# Antibody variants against an actinomycete helix-turn-helix protein

The target was a helix-turn-helix protein from Actinomycetes, possibly a single domain of it. The site centered on the end of one helix, the following loop and the start of the next helix.

Target sequence: MVAPLSRASKTFGERVRAERAVLGASQEELAEGTGLHWTTIGKIERGERNLSLHNIVRIAAGLGVNPGDLVADLSDDDLPERPPTVSGIERLKMLREQQGR

Starting antibody Fv: VH: QVQLVESGGGVVRPGRSLRLSCAASGFTFSEYNMNWVRQAPGKGLEWVAYILNGRNRKYYRDSVKGRFTISRDDSKNTLYLQMNSLRTEDTAVYYCARLTFFTLSPDSDGLSMDVWGLGTTVTVSS VL: DIVMTQSPLSLSVTPGEPASISCRSSQSLLRSNGVNLLDWYLQKPGHSPQLLIYLGSNRFSGVPDRFSGSGSGTEYTLKISRVEAEDVGVYYCMQLTNGTITFGQGTKLEIK

Predicted complex (target, then binder):
Amino acid sequence: MVAPLSRASKTFGERVRAERAVLGASQEELAEGTGLHWTTIGKIERGERNLSLHNIVRIAAGLGVNPGDLVADLSDDDLPERPPTVSGIERLKMLREQQGR
Amino acid sequence: QVQLVESGGGVVRPGRSLRLSCAASGFTFSEYNMNWVRQAPGKGLEWVAYILNGRNRKYYRDSVKGRFTISRDDSKNTLYLQMNSLRTEDTAVYYCARLTFFTLSPDSDGLSMDVWGLGTTVTVSS
Amino acid sequence: DIVMTQSPLSLSVTPGEPASISCRSSQSLLRSNGVNLLDWYLQKPGHSPQLLIYLGSNRFSGVPDRFSGSGSGTEYTLKISRVEAEDVGVYYCMQLTNGTITFGQGTKLEIK
């Protein structure tokens, strides 16, 4: 079977599936409520899609939840590893620490 | 094997607080939704709250909303129910139950309570 | 919100005879994909509840095949083809839709 694209995609998909089940809705019923095809809902729930902001908002609206609830606490650690690049990331860290962030 | 064990019940006066715990073993706790169900003496089953896995989306029956808080600590395999402002009508045996996906096909699933604890008794009386 | 109504509330059965318990929901539990979101649970005397039937008609692991669930929409039935002494207890139907779980009142099954 296809692996999730990332821990972020897997987590988002699991949250979508859980909220849909809380509604007692099928994937087909959620698709109708979001304007997406039901096979797309299935791929999303399995973490097989990297969603646009618009699709995240549409899914949240269909589920009747805040989009923030679907993406909460995701971090860079939940994404695929980036190619080695040290100066850019280190620079951002120093800037945040200088501002107390 | 798969096991849920509740604790923290007791006898308290109205207006006081209790915290219930449910220790889970024999399964990967962080992957499952979790649930509290109560049963007043001589009465039927009544849902209290459930919490979804991952980022702790929480749902409550109306009569406990604002007074009870469900939470989980995945590092300790433990589910909690913080019960504040207790009332006599909260008197019950409180069960911890695992809320598990059951799937007939990829687009056909639902949530059912496949594992239950033994319960812990909460008595709220003057 | 969704009211689950069981009948009868009490049932006394001679061992070896069949039993039938009804559950009516105030709204349809049938989804567009043909799935009925209805569970049956048994609570034996002195024990916590246990899952018997999930998603309308599917027996949970270890549940004897004398138990069967049927029905659709707003009307559901749990049947026991031949009641045994170990079947004594209270049977509950249950639904989870719209974010809330509700149970029927329970049906107490006793042996004559």
């Amino acid at each position: 079977m296809v692996a999730p694209l990332s821990r972020a995609s897997k987590t988002f998909g699991e949250r979508v599936r859980a909220e849909r089940a809380v509604l007692g809705a099928s994937q087909e019923e959620l698709a109708e409520g979001t304007g997406l095809h039901w096979t797309t809902i299935g791929k999303i729930e399995r973490g097989e899609r990297n969603l646009s902001l618009h699709n995240i908002v549409r899914i949240a609206a269909g589920l009747g939840v805040n989009p923030g609830d679907l993406v909460a606490d995701l971090s860079d650690d939940d994404l695929p590893e980036r190619p080695p690049t040290v100066s850019g990331i280190e620079r951002l860290k120093m800037l945040r620490e200088q501002q107390g962030r | 094997q798969v096991q849920l064990v509740e604790s923290g019940g007791g006898v308290v006066r109205p207006g006081r607080s209790l915290r219930l715990s449910c220790a889970a073993s024999g399964f990967t706790f962080s992957e499952y939704n979790m649930n509290w169900v109560r049963q007043a003496p001589g009465k039927g089953l009544e849902w209290v709250a459930y919490i979804l896995n991952g980022r702790n989306r929480k749902y409550y029956r109306d009569s406990v909303k604002g007074r009870f808080t469900i939470s989980r600590d995945d590092s300790k395999n433990t589910l909690y129910l913080q019960m504040n402002s207790l009332r006599t009508e909260d008197t019950a045996v409180y069960y911890c139950a695992r809320l598990t996906f059951f799937t007939l096909s990829p687009d056909s699933d639902g949530l059912s309570m496949d594992v239950w604890g033994l319960g812990t008794t909460v008595t709220v009386s003057s | 919100d969704i009211v689950m109504t069981q009948s009868p509330l009490s049932l006394s059965v001679t061992p070896g005879e069949p039993a039938s318990i009804s559950c009516r929901s105030s709204q349809s539990l049938l989804r567009s994909n043909g799935v009925n979101l209805l569970d049956w649970y048994l609570q034996k005397p002195g024990h916590s509840p246990q899952l018997l039937i999930y998603l309308g008609s599917n027996r949970f692991s270890g549940v004897p095949d004398r138990f069967s669930g049927s029905g659709s929409g707003t009307e559901y039935t749990l049947k026991i083809s031949r009641v045994e002494a170990e079947d004594v207890g209270v049977y509950y139907c249950m639904q989870l839709t719209n974010g809330t779980i509700t149970f029927g009142q329970g049906t107490k099954l006793e042996i004559k």

All structures and outcomes here were computed rather than measured. Numbering is sequential along each chain; binder residues are marked VH or VL, and unmarked residues belong to the target.

In the starting model, VH covered the helical stretch from R17 to V22, while VL followed V22 through E29. Each variant was built on and compared with the reference, meaning the best design so far.

1. With VL N33K + VL L96N, predicted association was disfavored relative to the reference. VL N33 had rested against S26, and VL L96 had grazed A21, V22 and G24. The variant could not be placed reliably on the target, so its contacts offered no explanation.

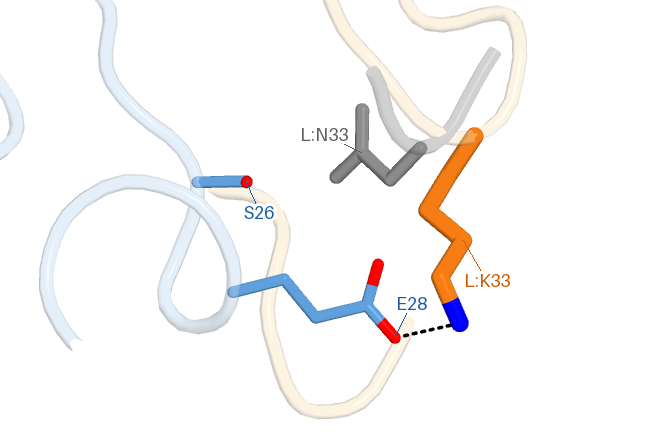
VL N33K near S26 and E28, with the old side chain gray, the new one orange and target residues blue. Here and below, any dashes link polar atoms that lie close in one sampled model; the discussion ignores those that don't recur across predictions.

2. VL R31Y + VL L37S was flagged for a possible loss of predicted affinity. VL R31 had hydrogen-bonded to the G24 backbone and touched E29, while VL L37 lay against G24. No dependable pose emerged, so a weakened hold on this loop was only an inference.

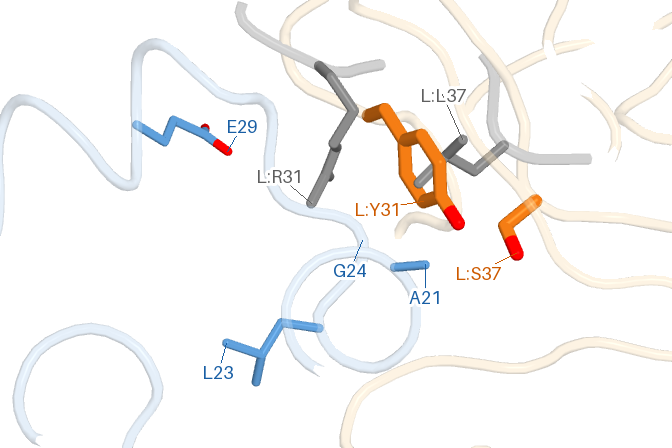
VL R31Y + VL L37S beside A21, L23, G24 and E29.

3. VL G99R was predicted to bind far more tightly and became the reference. Arginine kept glycine's backbone hydrogen bond with V22, added packing against V22 and L23, and hydrogen-bonded to the L63 backbone. Its long nonpolar stem and polar tip apparently outweighed the loss of some VH contacts with V22 and D73.

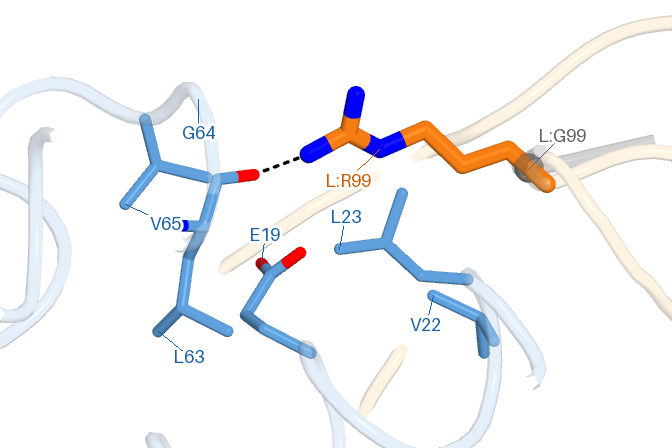
VL G99R among E19, V22, L23 and L63.

4. For the binder carrying VH D107S, modelled association was on par with the reference, which stayed unchanged. Aspartate had touched Q27 and W38, whereas serine reached only W38. Neither the charge nor the Q27 contact seemed essential.

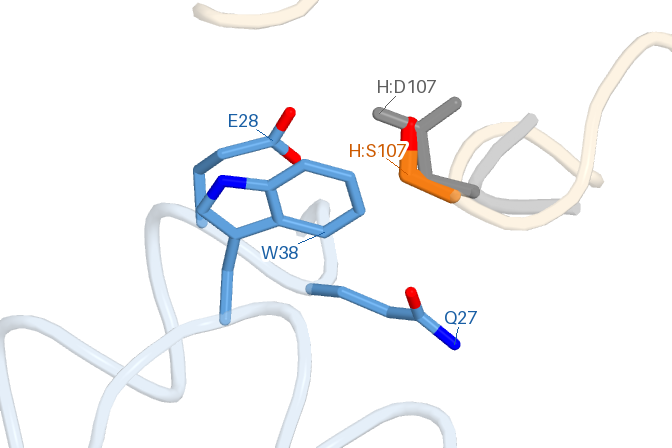
VH D107S with Q27, E28 and W38.

5. VL N98G registered as possibly neutral for predicted affinity and was not kept. Glycine made the same hydrogen bonds with V22 and L23 as asparagine, although nearby contacts shifted. These bonds joined backbone to backbone, which probably explained why the side chain was dispensable.

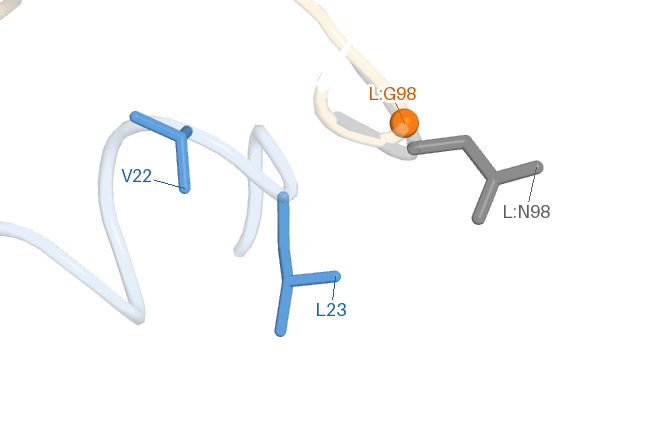
VL N98G alongside V22 and L23.

6. VH F101W was probably looser than the reference, according to the prediction. Both rings lay against R17, A18 and A21, so the contacts did not explain the drop. The larger tryptophan may have fitted this helix face less comfortably.

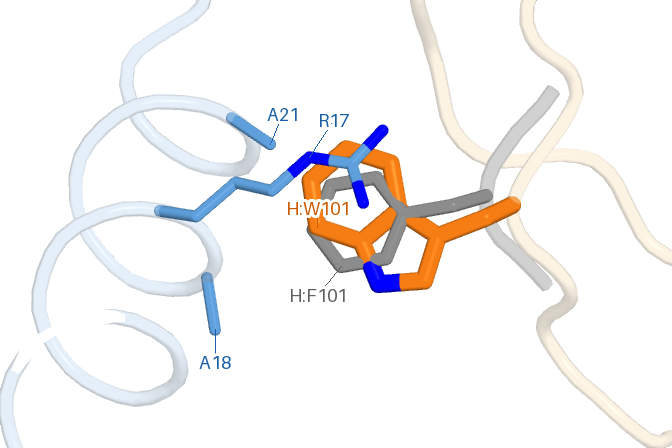
VH F101W facing R17, A18 and A21.

7. With VH T103Q + VL N33L, computed association roughly matched the reference, and neither change was kept. The VH T103 hydrogen bond to R17 disappeared, as did the VL N33 contact with S26 and the hold of VL S32 on E29. These interactions appeared to matter little in this setting.

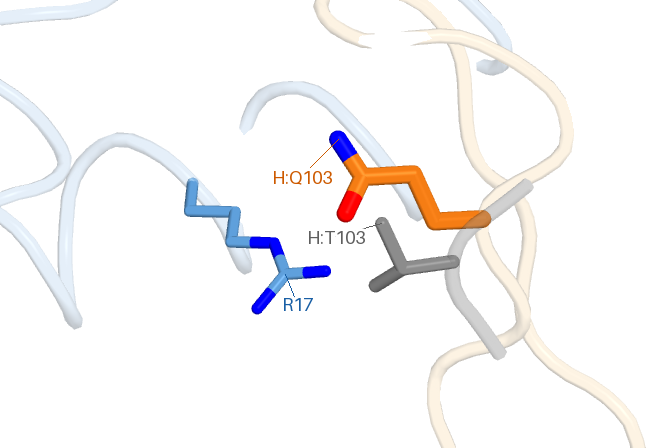
VH T103Q next to R17.

8. VH D107Y + VH D109Q was flagged for a large loss of predicted affinity. Tyrosine retained W38 but lost Q27, as serine had. Glutamine gave up the VH D109 salt bridges to R17 and R20, and VH T103 lost its hydrogen bond to R17. Removing the acid from these arginines was the likelier cause, though tyrosine's bulk could have contributed.

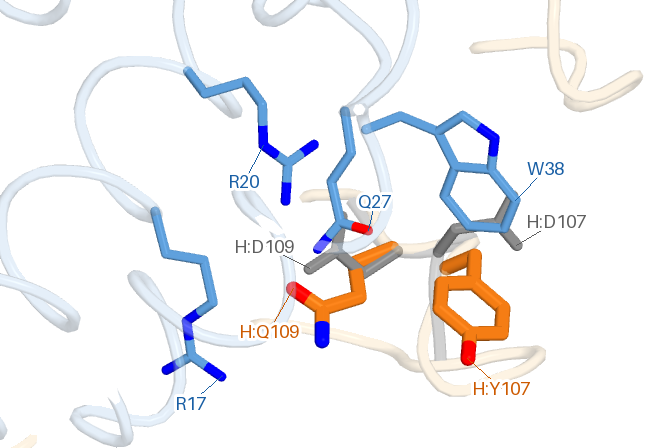
VH D107Y + VH D109Q with R17, R20, Q27 and W38.

9. VH R55S + VL N33D came out probably tighter in the model, and both changes were carried forward. VH R55 had lacked a stable partner in the reference, whereas serine settled against R15. VL D33 preserved the S26 contact, and VL R31 traded its G24 hydrogen bond for packing against G24 and A25. Less positive charge near R15 may have helped, but neither change was tested alone.

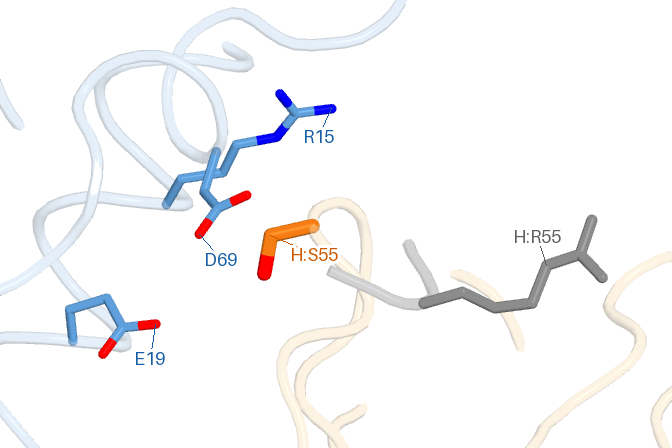
VH R55S near R15, E19 and D69, with the old binder superimposed on the new pose.

10. For VH Y50W, predicted association was level with the reference, so tyrosine stayed. Either ring covered V22, suggesting room for a larger aromatic. The VH R57 salt bridge to D69 and the VH Y59 hydrogen bond to E19 were lost without an evident net cost.

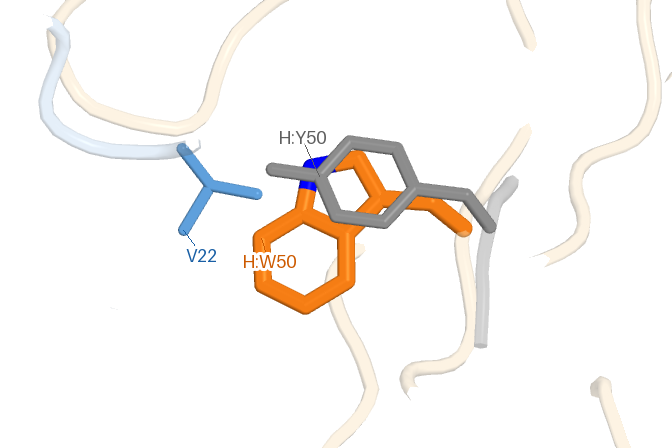
VH Y50W beside V22.

11. VH T103Q alone showed little apparent effect on computed affinity and was set aside. This time glutamine hydrogen-bonded to R17, as threonine did. Both neutral side chains offer an oxygen that can accept a hydrogen bond from arginine.

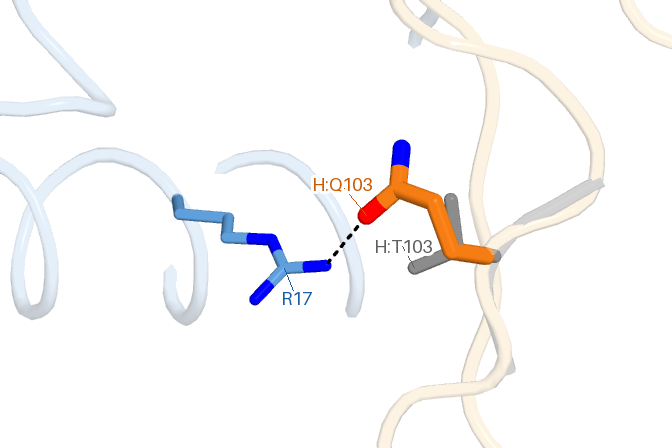
VH T103Q shown with R17.

12. VL T97S was probably indistinguishable from the reference in predicted binding and was not adopted. Both residues only brushed V22, L23 and G24, so threonine's extra methyl group seemed to add little.

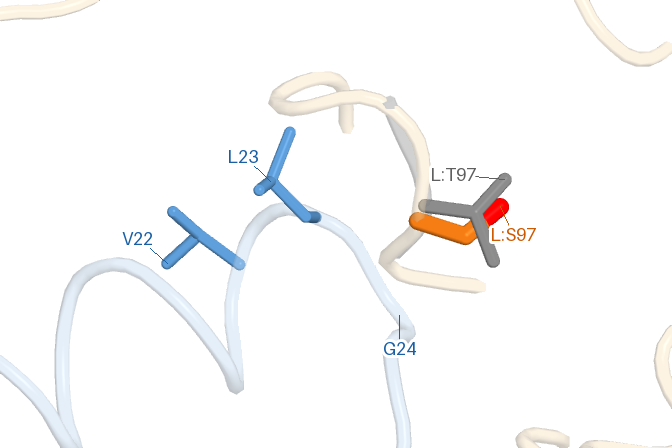
VL T97S near V22, L23 and G24.

13. With VH Y59W + VL T97D, modelled association was less favorable than for the reference. Tryptophan lost tyrosine's hydrogen bond to E19 and found no lasting partner, while aspartate still only skimmed V22, L23 and G24. Added bulk or an unpaired charge beside nonpolar residues could have been responsible; the contacts did not settle it.

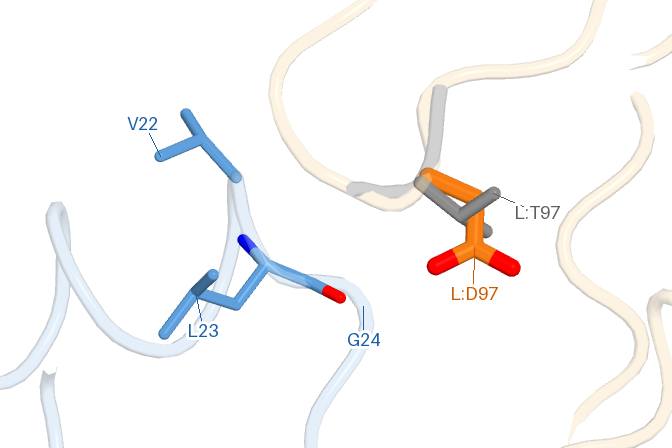
VL T97D beside V22, L23 and G24.

14. VH Y50N + VL R99L was flagged for a steep fall in predicted affinity. Asparagine scarcely reached V22, which tyrosine had covered. Leucine preserved the V22 backbone bond and the packing against V22 and L23, but could not reproduce arginine's hydrogen bonds to the L63 and G64 backbones. Both losses plausibly mattered.

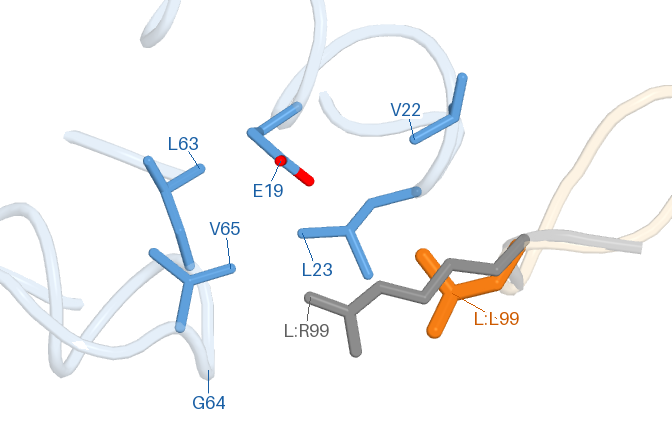
VL R99L among V22, L23, L63 and G64.

15. VH R57Q + VL R31L was modelled as far looser than the reference. Glutamine still touched D69 but lost the VH R57 salt bridges to E19 and D69, along with its V65 contact. Leucine stayed against G24 and S26, lost A25 and removed a positive charge near R20. The broken salt bridges were the stronger suspect, although the pairing prevented a firm assignment.

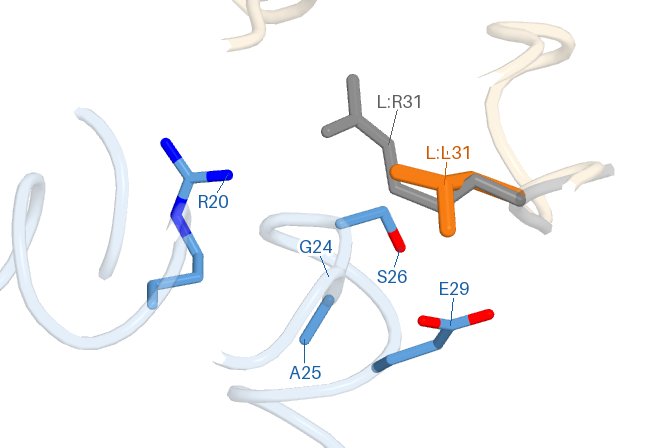
VL R31L with R20, G24, A25 and S26.

16. For the binder carrying VH L52T + VH T103R, computed association was disfavored. VH T52 exchanged leucine's packing against A18 and E19 for a hydrogen bond to E19. VH R103 put a positive charge beside R17 in place of a hydrogen bond. Repulsion or lost packing may have outweighed the new polar contacts, including those of VH G54 and VH S55.

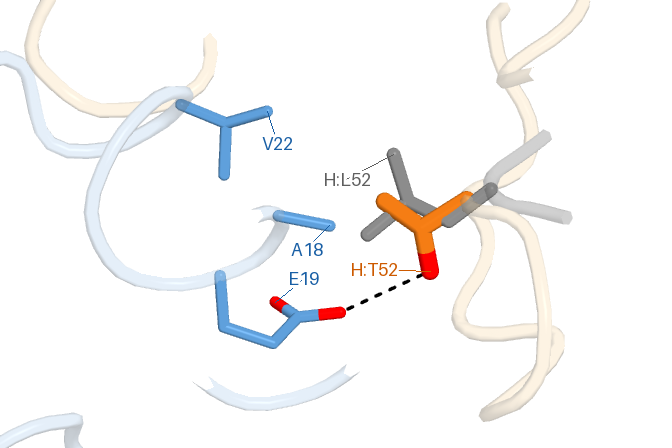
VH L52T near A18, E19 and V22.

17. VH N33I + VH Y59H was flagged for a possible gain in predicted affinity and became the reference. Isoleucine lightly touched A18 and V22, where asparagine had made no consistent contact. Histidine gave up tyrosine's hydrogen bond to E19. A more nonpolar surface near V22 may have helped, but the contacts did not clearly explain the gain.

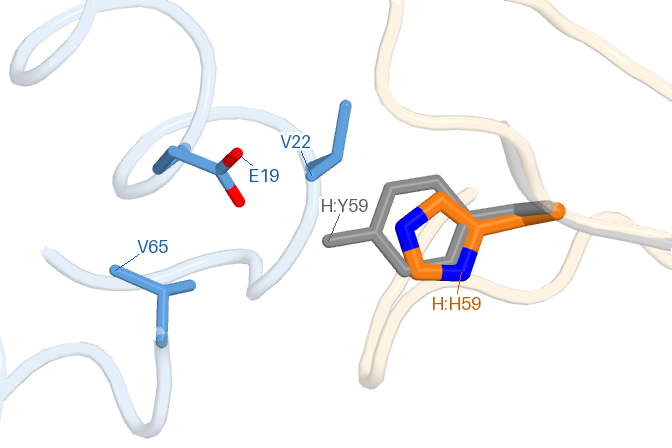
VH Y59H with E19, V22 and V65.

18. VL T97V + VL R99I was probably looser in the prediction, and the reference stood. Valine, like threonine, made only glancing contact. Isoleucine kept the V22 backbone bond and nonpolar packing, but lost arginine's bond to the L63 backbone and the salt bridge it now made with E19. As with leucine, the missing polar tip was a plausible cause.

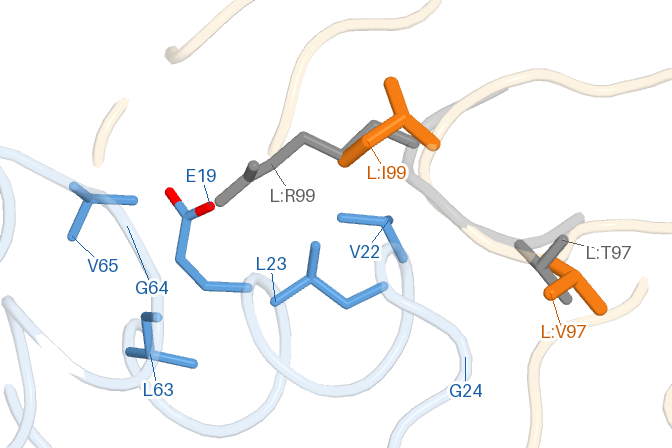
VL T97V + VL R99I among E19, V22, L23, G24 and L63.

The best design overall was variant 17, predicted to bind far better than the start. It carried VH N33I + VH R55S + VH Y59H + VL N33D + VL G99R.

Final sequence: VH: QVQLVESGGGVVRPGRSLRLSCAASGFTFSEYIMNWVRQAPGKGLEWVAYILNGSNRKHYRDSVKGRFTISRDDSKNTLYLQMNSLRTEDTAVYYCARLTFFTLSPDSDGLSMDVWGLGTTVTVSS VL: DIVMTQSPLSLSVTPGEPASISCRSSQSLLRSDGVNLLDWYLQKPGHSPQLLIYLGSNRFSGVPDRFSGSGSGTEYTLKISRVEAEDVGVYYCMQLTNRTITFGQGTKLEIK

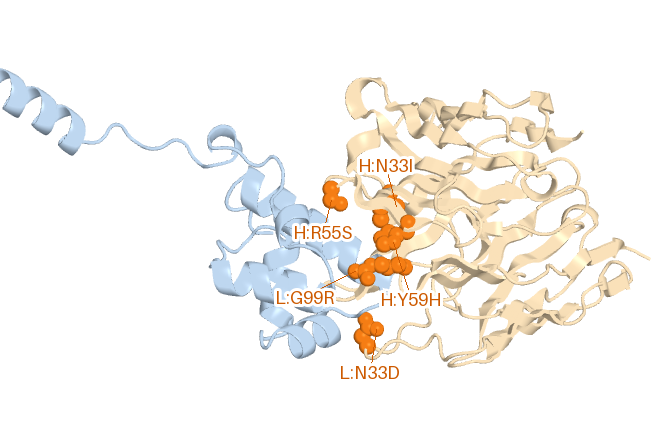
The final complex, with the target pale blue, the binder pale orange and side chains differing from the start as orange spheres.

The predictions most clearly favored arginine at VL 99, with its stem along V22 and L23 and its tip reaching E19 and the L63 backbone. They also favored complementary charges, with VH R57 facing E19 and D69 and VH D109 facing R17 and R20, although that evidence came from paired changes. Along the helix, phenylalanine suited VH 101, and either tyrosine or tryptophan suited VH 50. Serine at VH 55 with aspartate at VL 33, and isoleucine at VH 33 with histidine at VH 59, were favored as pairs.

Serine was tolerated at VH 107 and VL 97, glycine at VL 98 and glutamine at VH 103. The predictions argued against tryptophan at VH 101 and, less directly, against neutralizing the salt bridges, placing a positive charge beside R17, or using a purely nonpolar side chain at VL 99.